# Mutational analysis of a nanobody designed against an HMA domain-containing protein

Target, an HMA domain-containing protein from Alphaproteobacteria (possibly one domain of it): MKFFVIIFILFSLFNPNNNILSQNNQDDNYIEVLVNGLVCDFCARSIEKTFSKEDIVESVNVDLEKMLITIFLKGNGDLNDNIIIKLINDSGYDVSKIYRVK

Starting nanobody: QVQLVESGGGLVQAGGSLRLSCAASGSSISIYAMGWYRQAPGKERELVAAITLADITHYADSVKGRFTISRDNAKNTVYLQMNSLKPEDTAVYYCNFGDVLVDGYSIEEPDYWGKGTPVTVSS

Folding the sequences together gives this model.
């Protein structure tokens, strides 16, 4: 029985911190965007692709249950709020909130 | 209008535990990043823990591993579980909904604070 290994793996999965065992150089630099009416999978894929074209964007996660986009940024980069709002408005949606934790 | 009511503070011996609650009314907590702050006498208010819209948590180094922030959207309540308490944790604890922790855009920009709940950790 590999009970210890299961506990270690589950701890890693339930802990939102990346690199639990290591303090490597990967920054947790992200922006959370709450989007009104985001329930369409095709629309989510289009938004992901649109943001991924920005040079500063590392990756994008879309949670349709929360209508929430999480934009992971390279290094200490930032993506201007006006750009985020424009990209979402151009996709046919409205931004409710933009959050950055400092 | 949003109202925040902190509870669960009190007197506890070092090594003990407390669970603080922040009950919200007037708005859903699901649309806010939320934080717990504390202020000891003669000190500036400091961030203790935060929870984002994606439920990503952040902790001050002084409490990491001992404190856990969580929320229950169904009860519209945010919690701070405080374990292994030290005398240095003695302070008034405040919950906050809004942009105090967060640099960002919001259609509504509320800065709501509770009245605070005192915590005293004795030796």
């Amino acid at each position: 029985m590999k009970f210890f290994v299961i506990i270690f793996i589950l701890f890693s999965l339930f802990n939102p911190n990346n690199n639990i065992l290591s303090q490597n150089n990967q920054d947790d630099n992200y922006i959370e965007v709450l989007v009104n009416g985001l329930v369409c999978d095709f629309c989510a894929r289009s938004i992901e692709k649109t943001f991924s074209k920005e040079d500063i964007v590392e990756s994008v996660n879309v949670d349709l249950e929360k209508m929430l986009i999480t934009i992971f940024l390279k290094g200490n980069g930032d993506l201007n709020d006006n750009i985020i709002i424009k990209l979402i408005n151009d996709s046919g949606y409205d931004v409710s909130k933009i959050y950055r934790v400092k | 209008q949003v109202q925040l009511v902190e509870s669960g503070g009190g007197l506890v011996q070092a090594g003990g535990s407390l669970r603080l609650s922040c009950a919200a009314s007037g708005s859903s907590i699901s649309i806010y990043a939320m934080g717990w702050y504390r202020q000891a006498p003669g000190k500036e208010r400091e961030l203790v823990a935060a929870i984002t819209l994606a439920d990503i948590t952040h902790y001050a180094d002084s409490v990491k591993g001992r404190f856990t922030i969580s929320r229950d959207n169904a009860k519209n309540t945010v919690y701070l579980q405080m374990n292994s308490l030290k005398p240095e944790d003695t302070a008034v604890y405040y919950c906050n909904f809004g942009d105090v922790l967060v640099d960002g855009y919001s259609i509504e920009e509320p800065d709501y604070w509770g009245k605070g709940t005192p915590v005293t950790v004795s030796s």

The site lies mainly on the target's β-strands. The binder's CDR2 loop meets target Tyr30, Glu32, Lys66 and Leu68, CDR1 rests on target Leu34 and Tyr99, and CDR3 runs along target Val95 to Lys102. Residues are numbered sequentially along each chain, not by an antibody scheme.

Nothing here is measured: all structures and effects on binding are model predictions. Each design mutates the best binder so far, called the reference, and is compared with it.

## Design 1

The binder receives Ile31Phe and Asp103Thr. Ile31 lies against target Leu34, while Asp103 forms a backbone hydrogen bond with target Arg100 and a salt bridge with target Lys102.

The design ranks about level with the reference and is not kept. Thr103 still touches target Lys102 but loses both polar links. A new backbone hydrogen bond from Phe31 to target Lys97 may compensate.

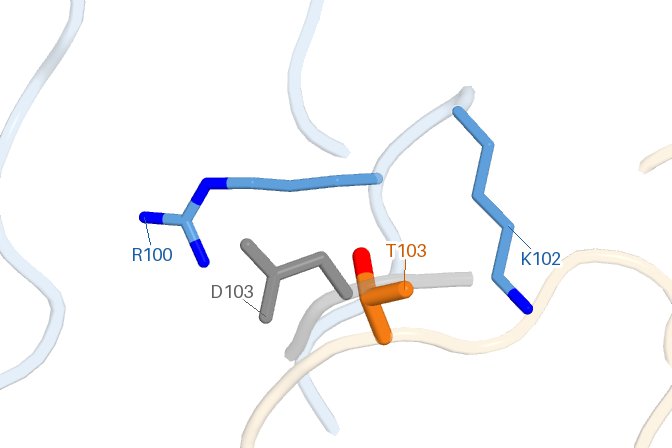
Asp103Thr near target Arg100 and Lys102, with the old side chain gray, the new one orange and target residues blue. Here and below, any dashes link polar atoms that lie close in one sampled model; the description keeps to bonds found in a majority of the models.

## Design 2

Ile31Gly, Val102Ala and Tyr105Gly trim the binder. Ile31 contacts target Leu34, Val102 meets target Tyr99 and Arg100, and Tyr105 covers target Ile85, Val95 and Ile98.

The ranking is essentially unchanged, and the reference stays. All three new residues only graze the target, while binder Leu53 gains contact with target Leu34. The removed side chains appear dispensable in this setting.

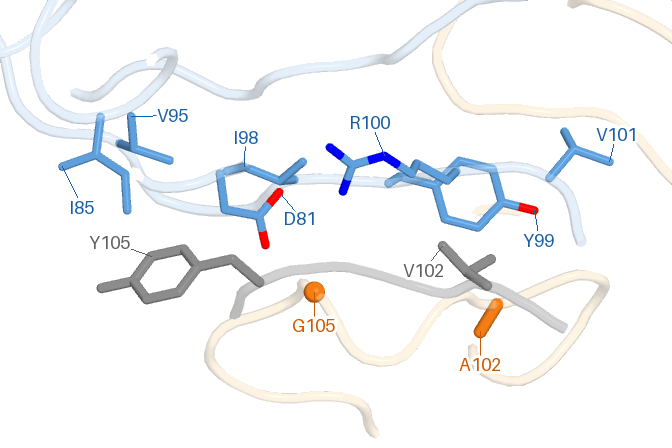
Tyr105Gly and Val102Ala with target Ile85, Val95, Ile98, Tyr99 and Arg100.

## Design 3

The mutations are Thr52Ile, Leu53Val and Ile107Phe. Binder Thr52 hydrogen-bonds to target Glu32, Leu53 sits against target Glu32, Leu68 and Tyr99, and Ile107 pairs its backbone with target Ser96.

This combination ranks worse. The binder cannot be placed reliably, so its new contacts are unknown. Isoleucine lacks the hydroxyl that bonds to target Glu32, which is one plausible cost.

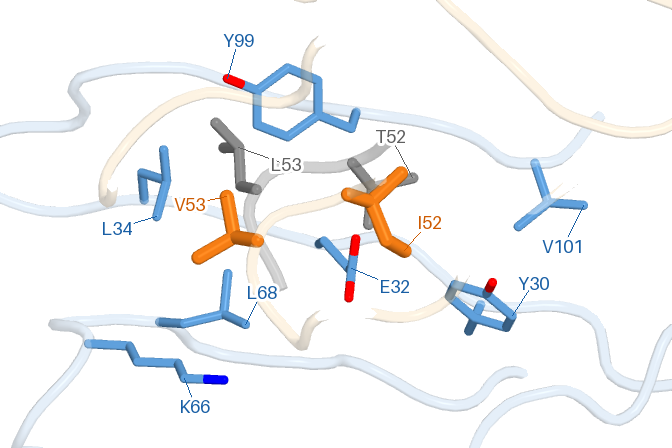
Leu53Val and Thr52Ile with target Tyr30, Glu32, Leu68 and Tyr99.

## Design 4

Leu53Trp, Val102Ala and Tyr105Trp alter binder residues that touch, respectively, target Leu68 and Tyr99, target Tyr99 and Arg100, and the hydrophobic patch around target Ile85.

The result is a worse ranking, with no dependable binding geometry. Since Val102Ala is tolerated in design 2, suspicion falls on the tryptophans, either of which may be too bulky for its site.

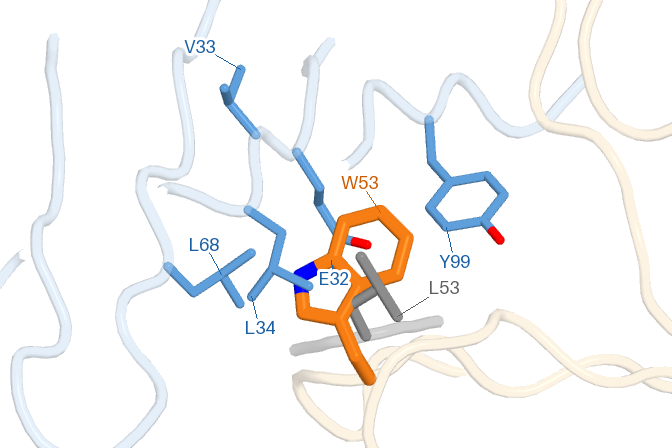
Leu53Trp, laid onto the reference pose, with target Glu32, Leu34, Leu68 and Tyr99.

## Design 5

This design combines Ala54Pro, Asp55Lys and Asp99Glu. The backbone of binder Ala54 hydrogen-bonds to target Glu32, Asp55 forms a salt bridge with target Lys66, and Asp99 grazes target Tyr99.

It ranks worse, and its pose is uncertain. Proline has no amide hydrogen to offer target Glu32, and Lys55 would face a like charge; either could destabilize the CDR2 contact.

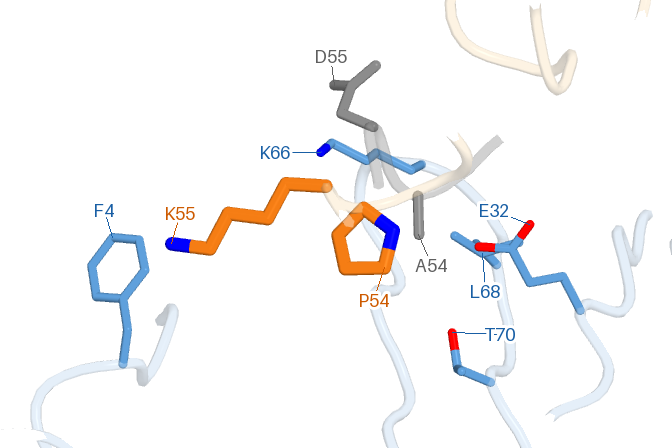
Ala54Pro and Asp55Lys with target Glu32, Lys66 and Leu68.

## Design 6

Tyr32Phe changes a binder residue in slight contact with target Lys97 and Tyr99, and Asp55Arg replaces the salt-bridge partner of target Lys66.

The pair ranks worse and yields no trustworthy complex. Charge reversal beside target Lys66 seems a likelier cause than the loss of a peripheral hydroxyl, although the two are not tested separately.

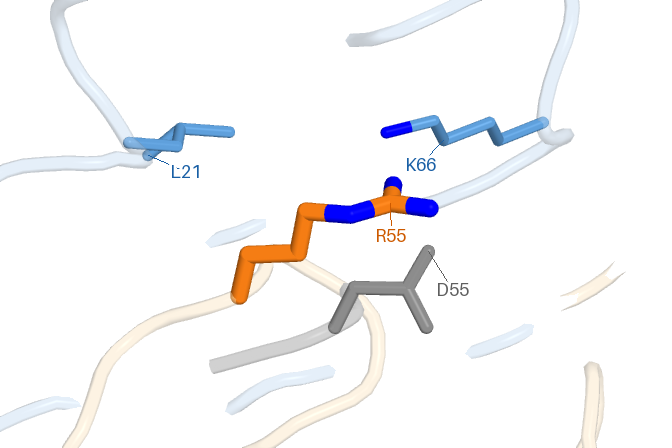
Asp55Arg with target Leu21 and Lys66.

## Design 7

The binder takes Leu53Glu, Ala54Gly and Asp103Leu. Leu53 and Ala54 both make backbone hydrogen bonds to target Glu32, and Asp103 pairs with the charge of target Lys102.

The design ranks worse, with its placement unresolved. Glu53 would bring a carboxylate close to target Glu32 and hydrophobic Leu68, probably a poor match. Glycine may also loosen the loop, and Leu103 cannot form a salt bridge.

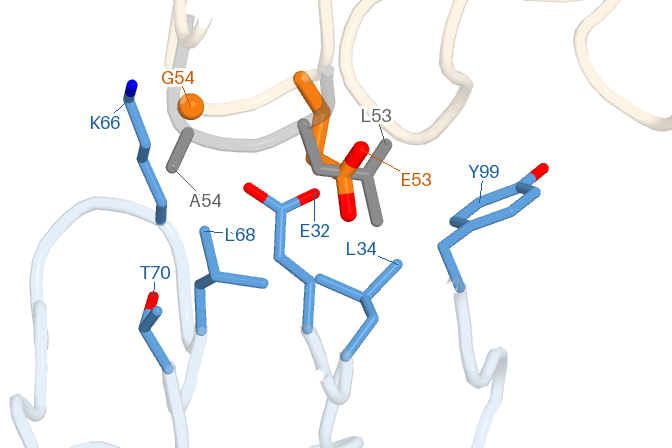
Leu53Glu and Ala54Gly, laid onto the reference pose, with target Glu32, Lys66 and Leu68.

## Design 8

Leu53Thr replaces the binder side chain lying against target Leu68 and Tyr99, and Tyr105Leu replaces the ring over target Ile85, Val95 and Ile98.

Together they rank worse, and no reliable pose emerges. Because design 2 tolerates losing the ring altogether, the smaller, more polar residue at position 53 is the likelier cause.

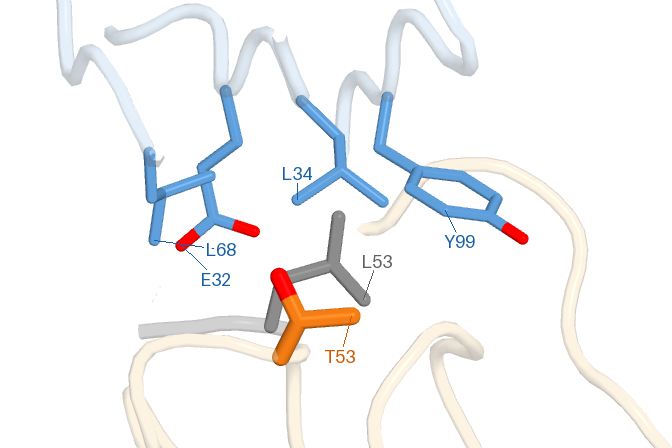
Leu53Thr, laid onto the reference pose, with target Glu32, Leu34, Leu68 and Tyr99.

## Design 9

Ile31Met, Leu53Asn and Tyr105Leu change the binder's contacts with target Leu34, with target Leu68 and Tyr99, and with the target Ile85 patch, respectively.

Again the design ranks worse, without a well-defined complex. Polar asparagine plausibly suits the largely hydrophobic surroundings of position 53 less well than leucine does.

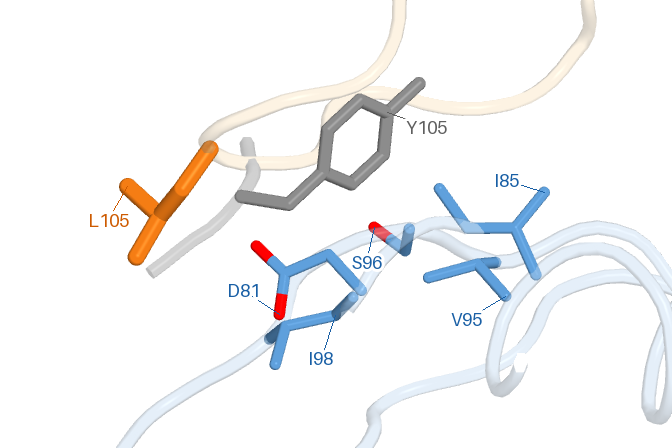
Tyr105Leu with target Ile85, Val95 and Ile98.

## Design 10

The mutations are Ala33Pro, Val100Gln and Leu101Ile. Binder Ala33 rests on target Tyr99, Val100 has no lasting contact, and Leu101 only brushes target Arg100, Val101 and Lys102.

This design ranks better and becomes the reference. Pro33 stays on target Tyr99, Gln100 reaches target Lys102, and Ile101 takes over from binder Asp103 in pairing with the backbone of target Arg100. Binder Leu53 gains target Leu34, while Val102 leaves target Tyr99. A better fit of CDR3 along the target strand may contribute, but no single mutation can be credited.

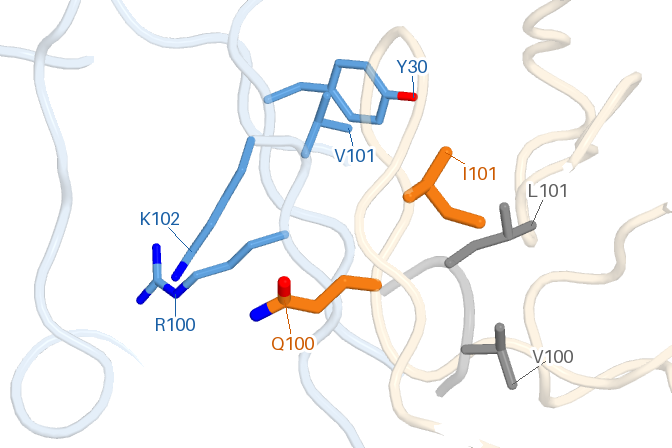
Leu101Ile and Val100Gln with target Arg100, Val101 and Lys102, the old binder laid onto the new pose.

## Design 11

Pro33Ala, Asp55Gly and Gln100Leu are made in the new reference. There, binder Pro33 touches target Tyr99, Asp55 bridges to target Lys66, and Gln100 lies against target Lys102.

The ranking is far worse, and the binder has no credible placement. Removing the salt bridge probably matters, as designs 5 and 6 also suggest, but changing two newly adopted residues could contribute too.

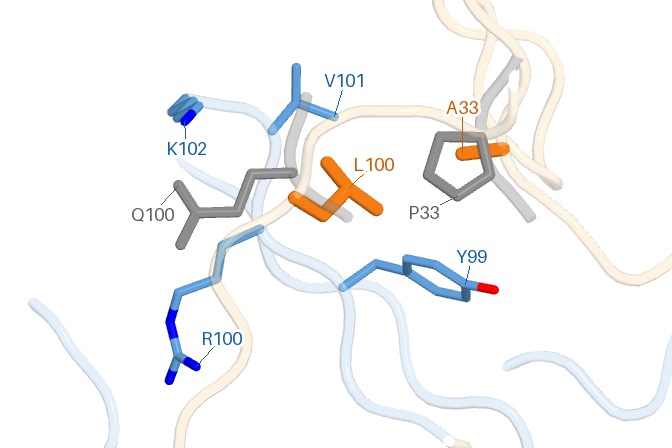
Gln100Leu and Pro33Ala with target Tyr99 through Lys102.

## Design 12

The binder receives Pro33Ile, Thr52Ser and Thr57Trp. Pro33 contacts target Tyr99, Thr52 touches target Tyr30 and hydrogen-bonds to target Glu32, and Thr57 hydrogen-bonds to target Asn24.

The combination ranks better, so all three mutations carry forward. Ile33 remains on target Tyr99 and Ser52 preserves the bond to target Glu32, whereas Trp57 merely skims target Gln26. The pose shifts, bringing binder Asp99 against target Tyr99 and into a salt bridge with target Lys97. The benefit may therefore be indirect.

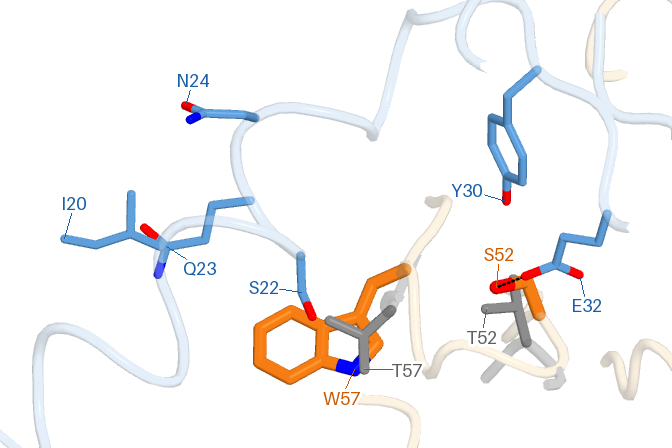
Thr52Ser and Thr57Trp with target Asn24, Tyr30 and Glu32.

## Design 13

Ile33Pro restores proline at the binder position resting on target Tyr99. Gly98Asp adds a side chain where the binder has only faint contact with that same tyrosine.

Ranking better, this design replaces the reference. Pro33 retains the tyrosine contact, and Asp98 has no persistent target partner. In a shifted pose, binder Asp99 gives up target Lys97, the backbones of binder Asp99 and Gln100 hydrogen-bond to target Lys102, and Ile101 gains target Tyr99. These bonds may underlie the gain, though the mutated residues' own contacts do not explain it.

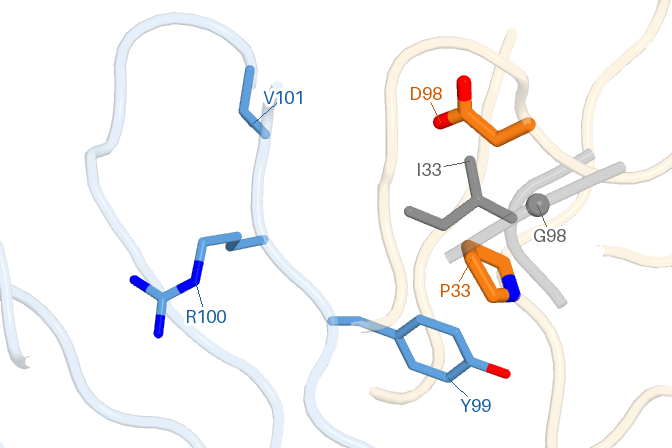
Ile33Pro and Gly98Asp with target Tyr99, Arg100 and Val101.

## Design 14

This design carries Asp55Tyr, Ile101Leu and Ser106Gln. Binder Asp55 pairs with target Lys66, Ile101 spans target Tyr99, Arg100 and Val101, and Ser106 lightly contacts target Lys97.

It ranks far worse. Tyr55 only brushes target Asn25 and Lys66, Leu101 keeps just target Tyr99, and Gln106 makes no stable contact. The lost salt bridge and reduced packing along the strand are both likely costs.

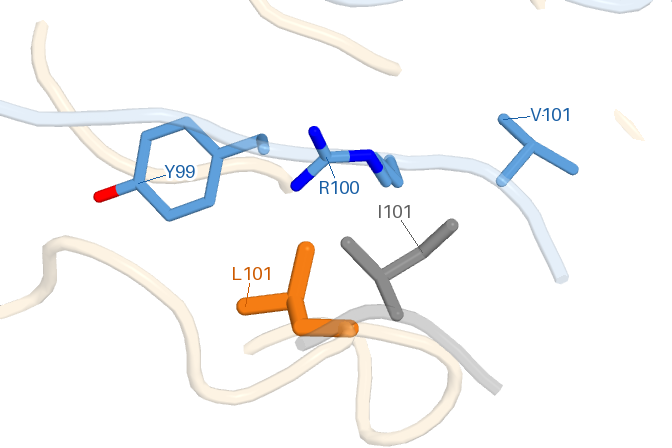
Ile101Leu with target Tyr99, Arg100 and Val101.

## Design 15

Val102Leu and Asp103Ser alter neighbors in CDR3. Binder Val102 lies against target Arg100 and Lys102. Asp103 now touches target Tyr99, forms a salt bridge with target Lys97 and hydrogen-bonds to the backbone of target Ile98.

The pair ranks worse than the reference. Leu102 keeps the backbone bond to target Arg100 but loses packing against it, and Ser103 retains only target Tyr99. Serine's missing charge and shorter reach probably account for part of the decline.

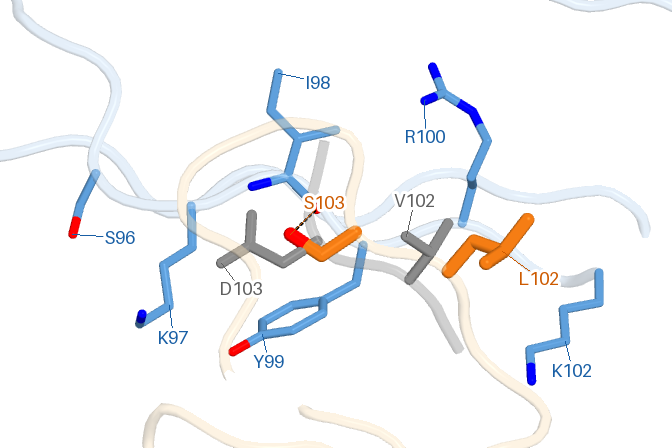
Val102Leu and Asp103Ser with target Lys97, Ile98, Tyr99, Arg100 and Lys102.

## Design 16

The mutations are Tyr59Arg, Tyr105Leu and Ser106Glu. Binder Tyr59 has no regular target contact, Tyr105 covers target Ile85 and Val95 through Ile98, and Ser106 grazes target Lys97.

The ranking holds about even, leaving the reference in place. The pose shifts, and Arg59 remains unengaged. Leu105 loses target Ile85 and a hydrogen bond to the backbone of target Val95, while Glu106 gains a salt bridge with target Lys97. These effects may cancel.

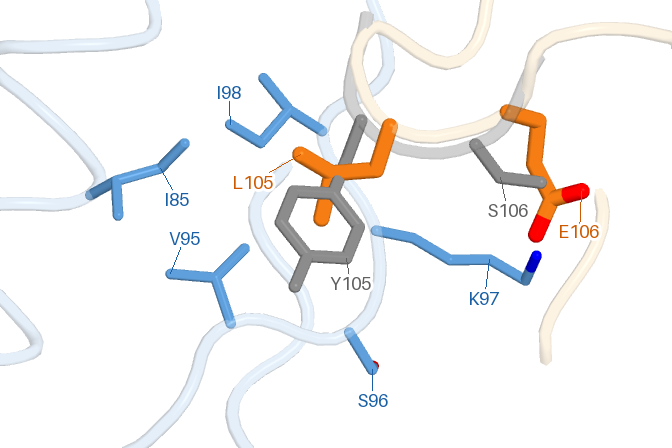
Tyr105Leu and Ser106Glu with target Ile85, Val95 and Lys97, the old binder laid onto the new pose.

## Design 17

The binder takes Tyr32Arg, Ser52Asp and Trp57Arg. Tyr32 skims target Lys97 and Tyr99, Ser52 hydrogen-bonds to target Glu32, and Trp57 lightly touches target Leu21, Gln23, Asn25 and Gln26.

A far worse ranking follows. Asp52 hydrogen-bonds to target Tyr30 but places its negative charge beside target Glu32, and neither arginine engages firmly. CDR3 also loses its backbone bonds to target Lys102. Repulsion between the carboxylates is a likely contributor.

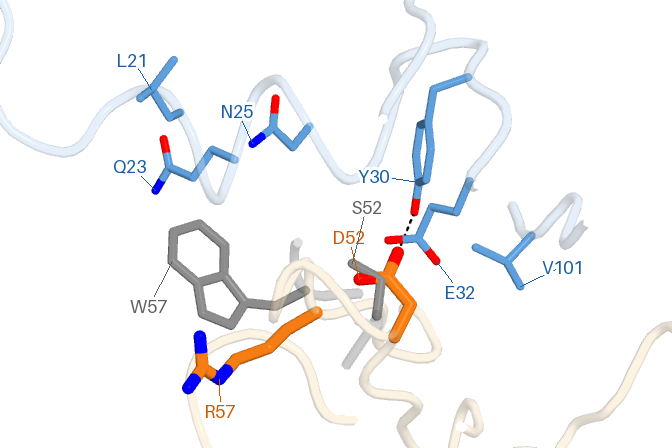
Ser52Asp and Trp57Arg with target Gln23, Asn25, Tyr30 and Glu32.

## The best design and what the target favors

Design 13 is the best overall and ranks far better than the start, with a confidently predicted interface. It carries Ala33Pro, Thr52Ser, Thr57Trp, Gly98Asp, Val100Gln and Leu101Ile.

Final nanobody: QVQLVESGGGLVQAGGSLRLSCAASGSSISIYPMGWYRQAPGKERELVAAISLADIWHYADSVKGRFTISRDNAKNTVYLQMNSLKPEDTAVYYCNFDDQIVDGYSIEEPDYWGKGTPVTVSS

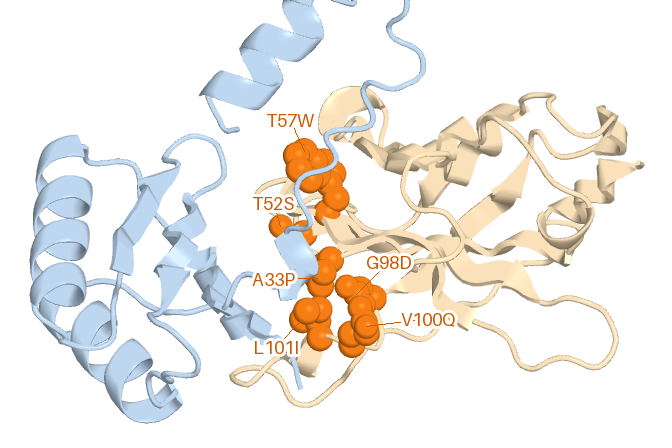
The final complex, with the target pale blue, the binder pale orange and side chains that differ from the start as orange spheres.

Because mutations are always made in groups, preferences at single positions are inferences. In the binder's CDR2, the predictions favor a small hydroxyl residue at 52 and backbone hydrogen bonds from 53 and 54, all directed at target Glu32. They also favor leucine at 53, against target Leu34, Leu68 and Tyr99, and aspartate at 55, opposite target Lys66. Every design that replaces Leu53 or Asp55 ranks worse.

In CDR3, the predictions favor backbone pairing of binder residues 100, 102 and 104 with target Lys102, Arg100 and Ile98. Binder Ile101 and Val102 add β-branched packing, and Asp103 complements target Lys97. Nearby, proline or isoleucine at binder position 33 suits target Tyr99. Binder positions 31 and 105 appear more forgiving, even though Tyr105 covers a broad patch.

For predicted binding, the changes to avoid are acidic side chains beside target Glu32, proline at binder position 54, loss or reversal of the charge at 55, and smaller, bulkier or polar replacements for Leu53.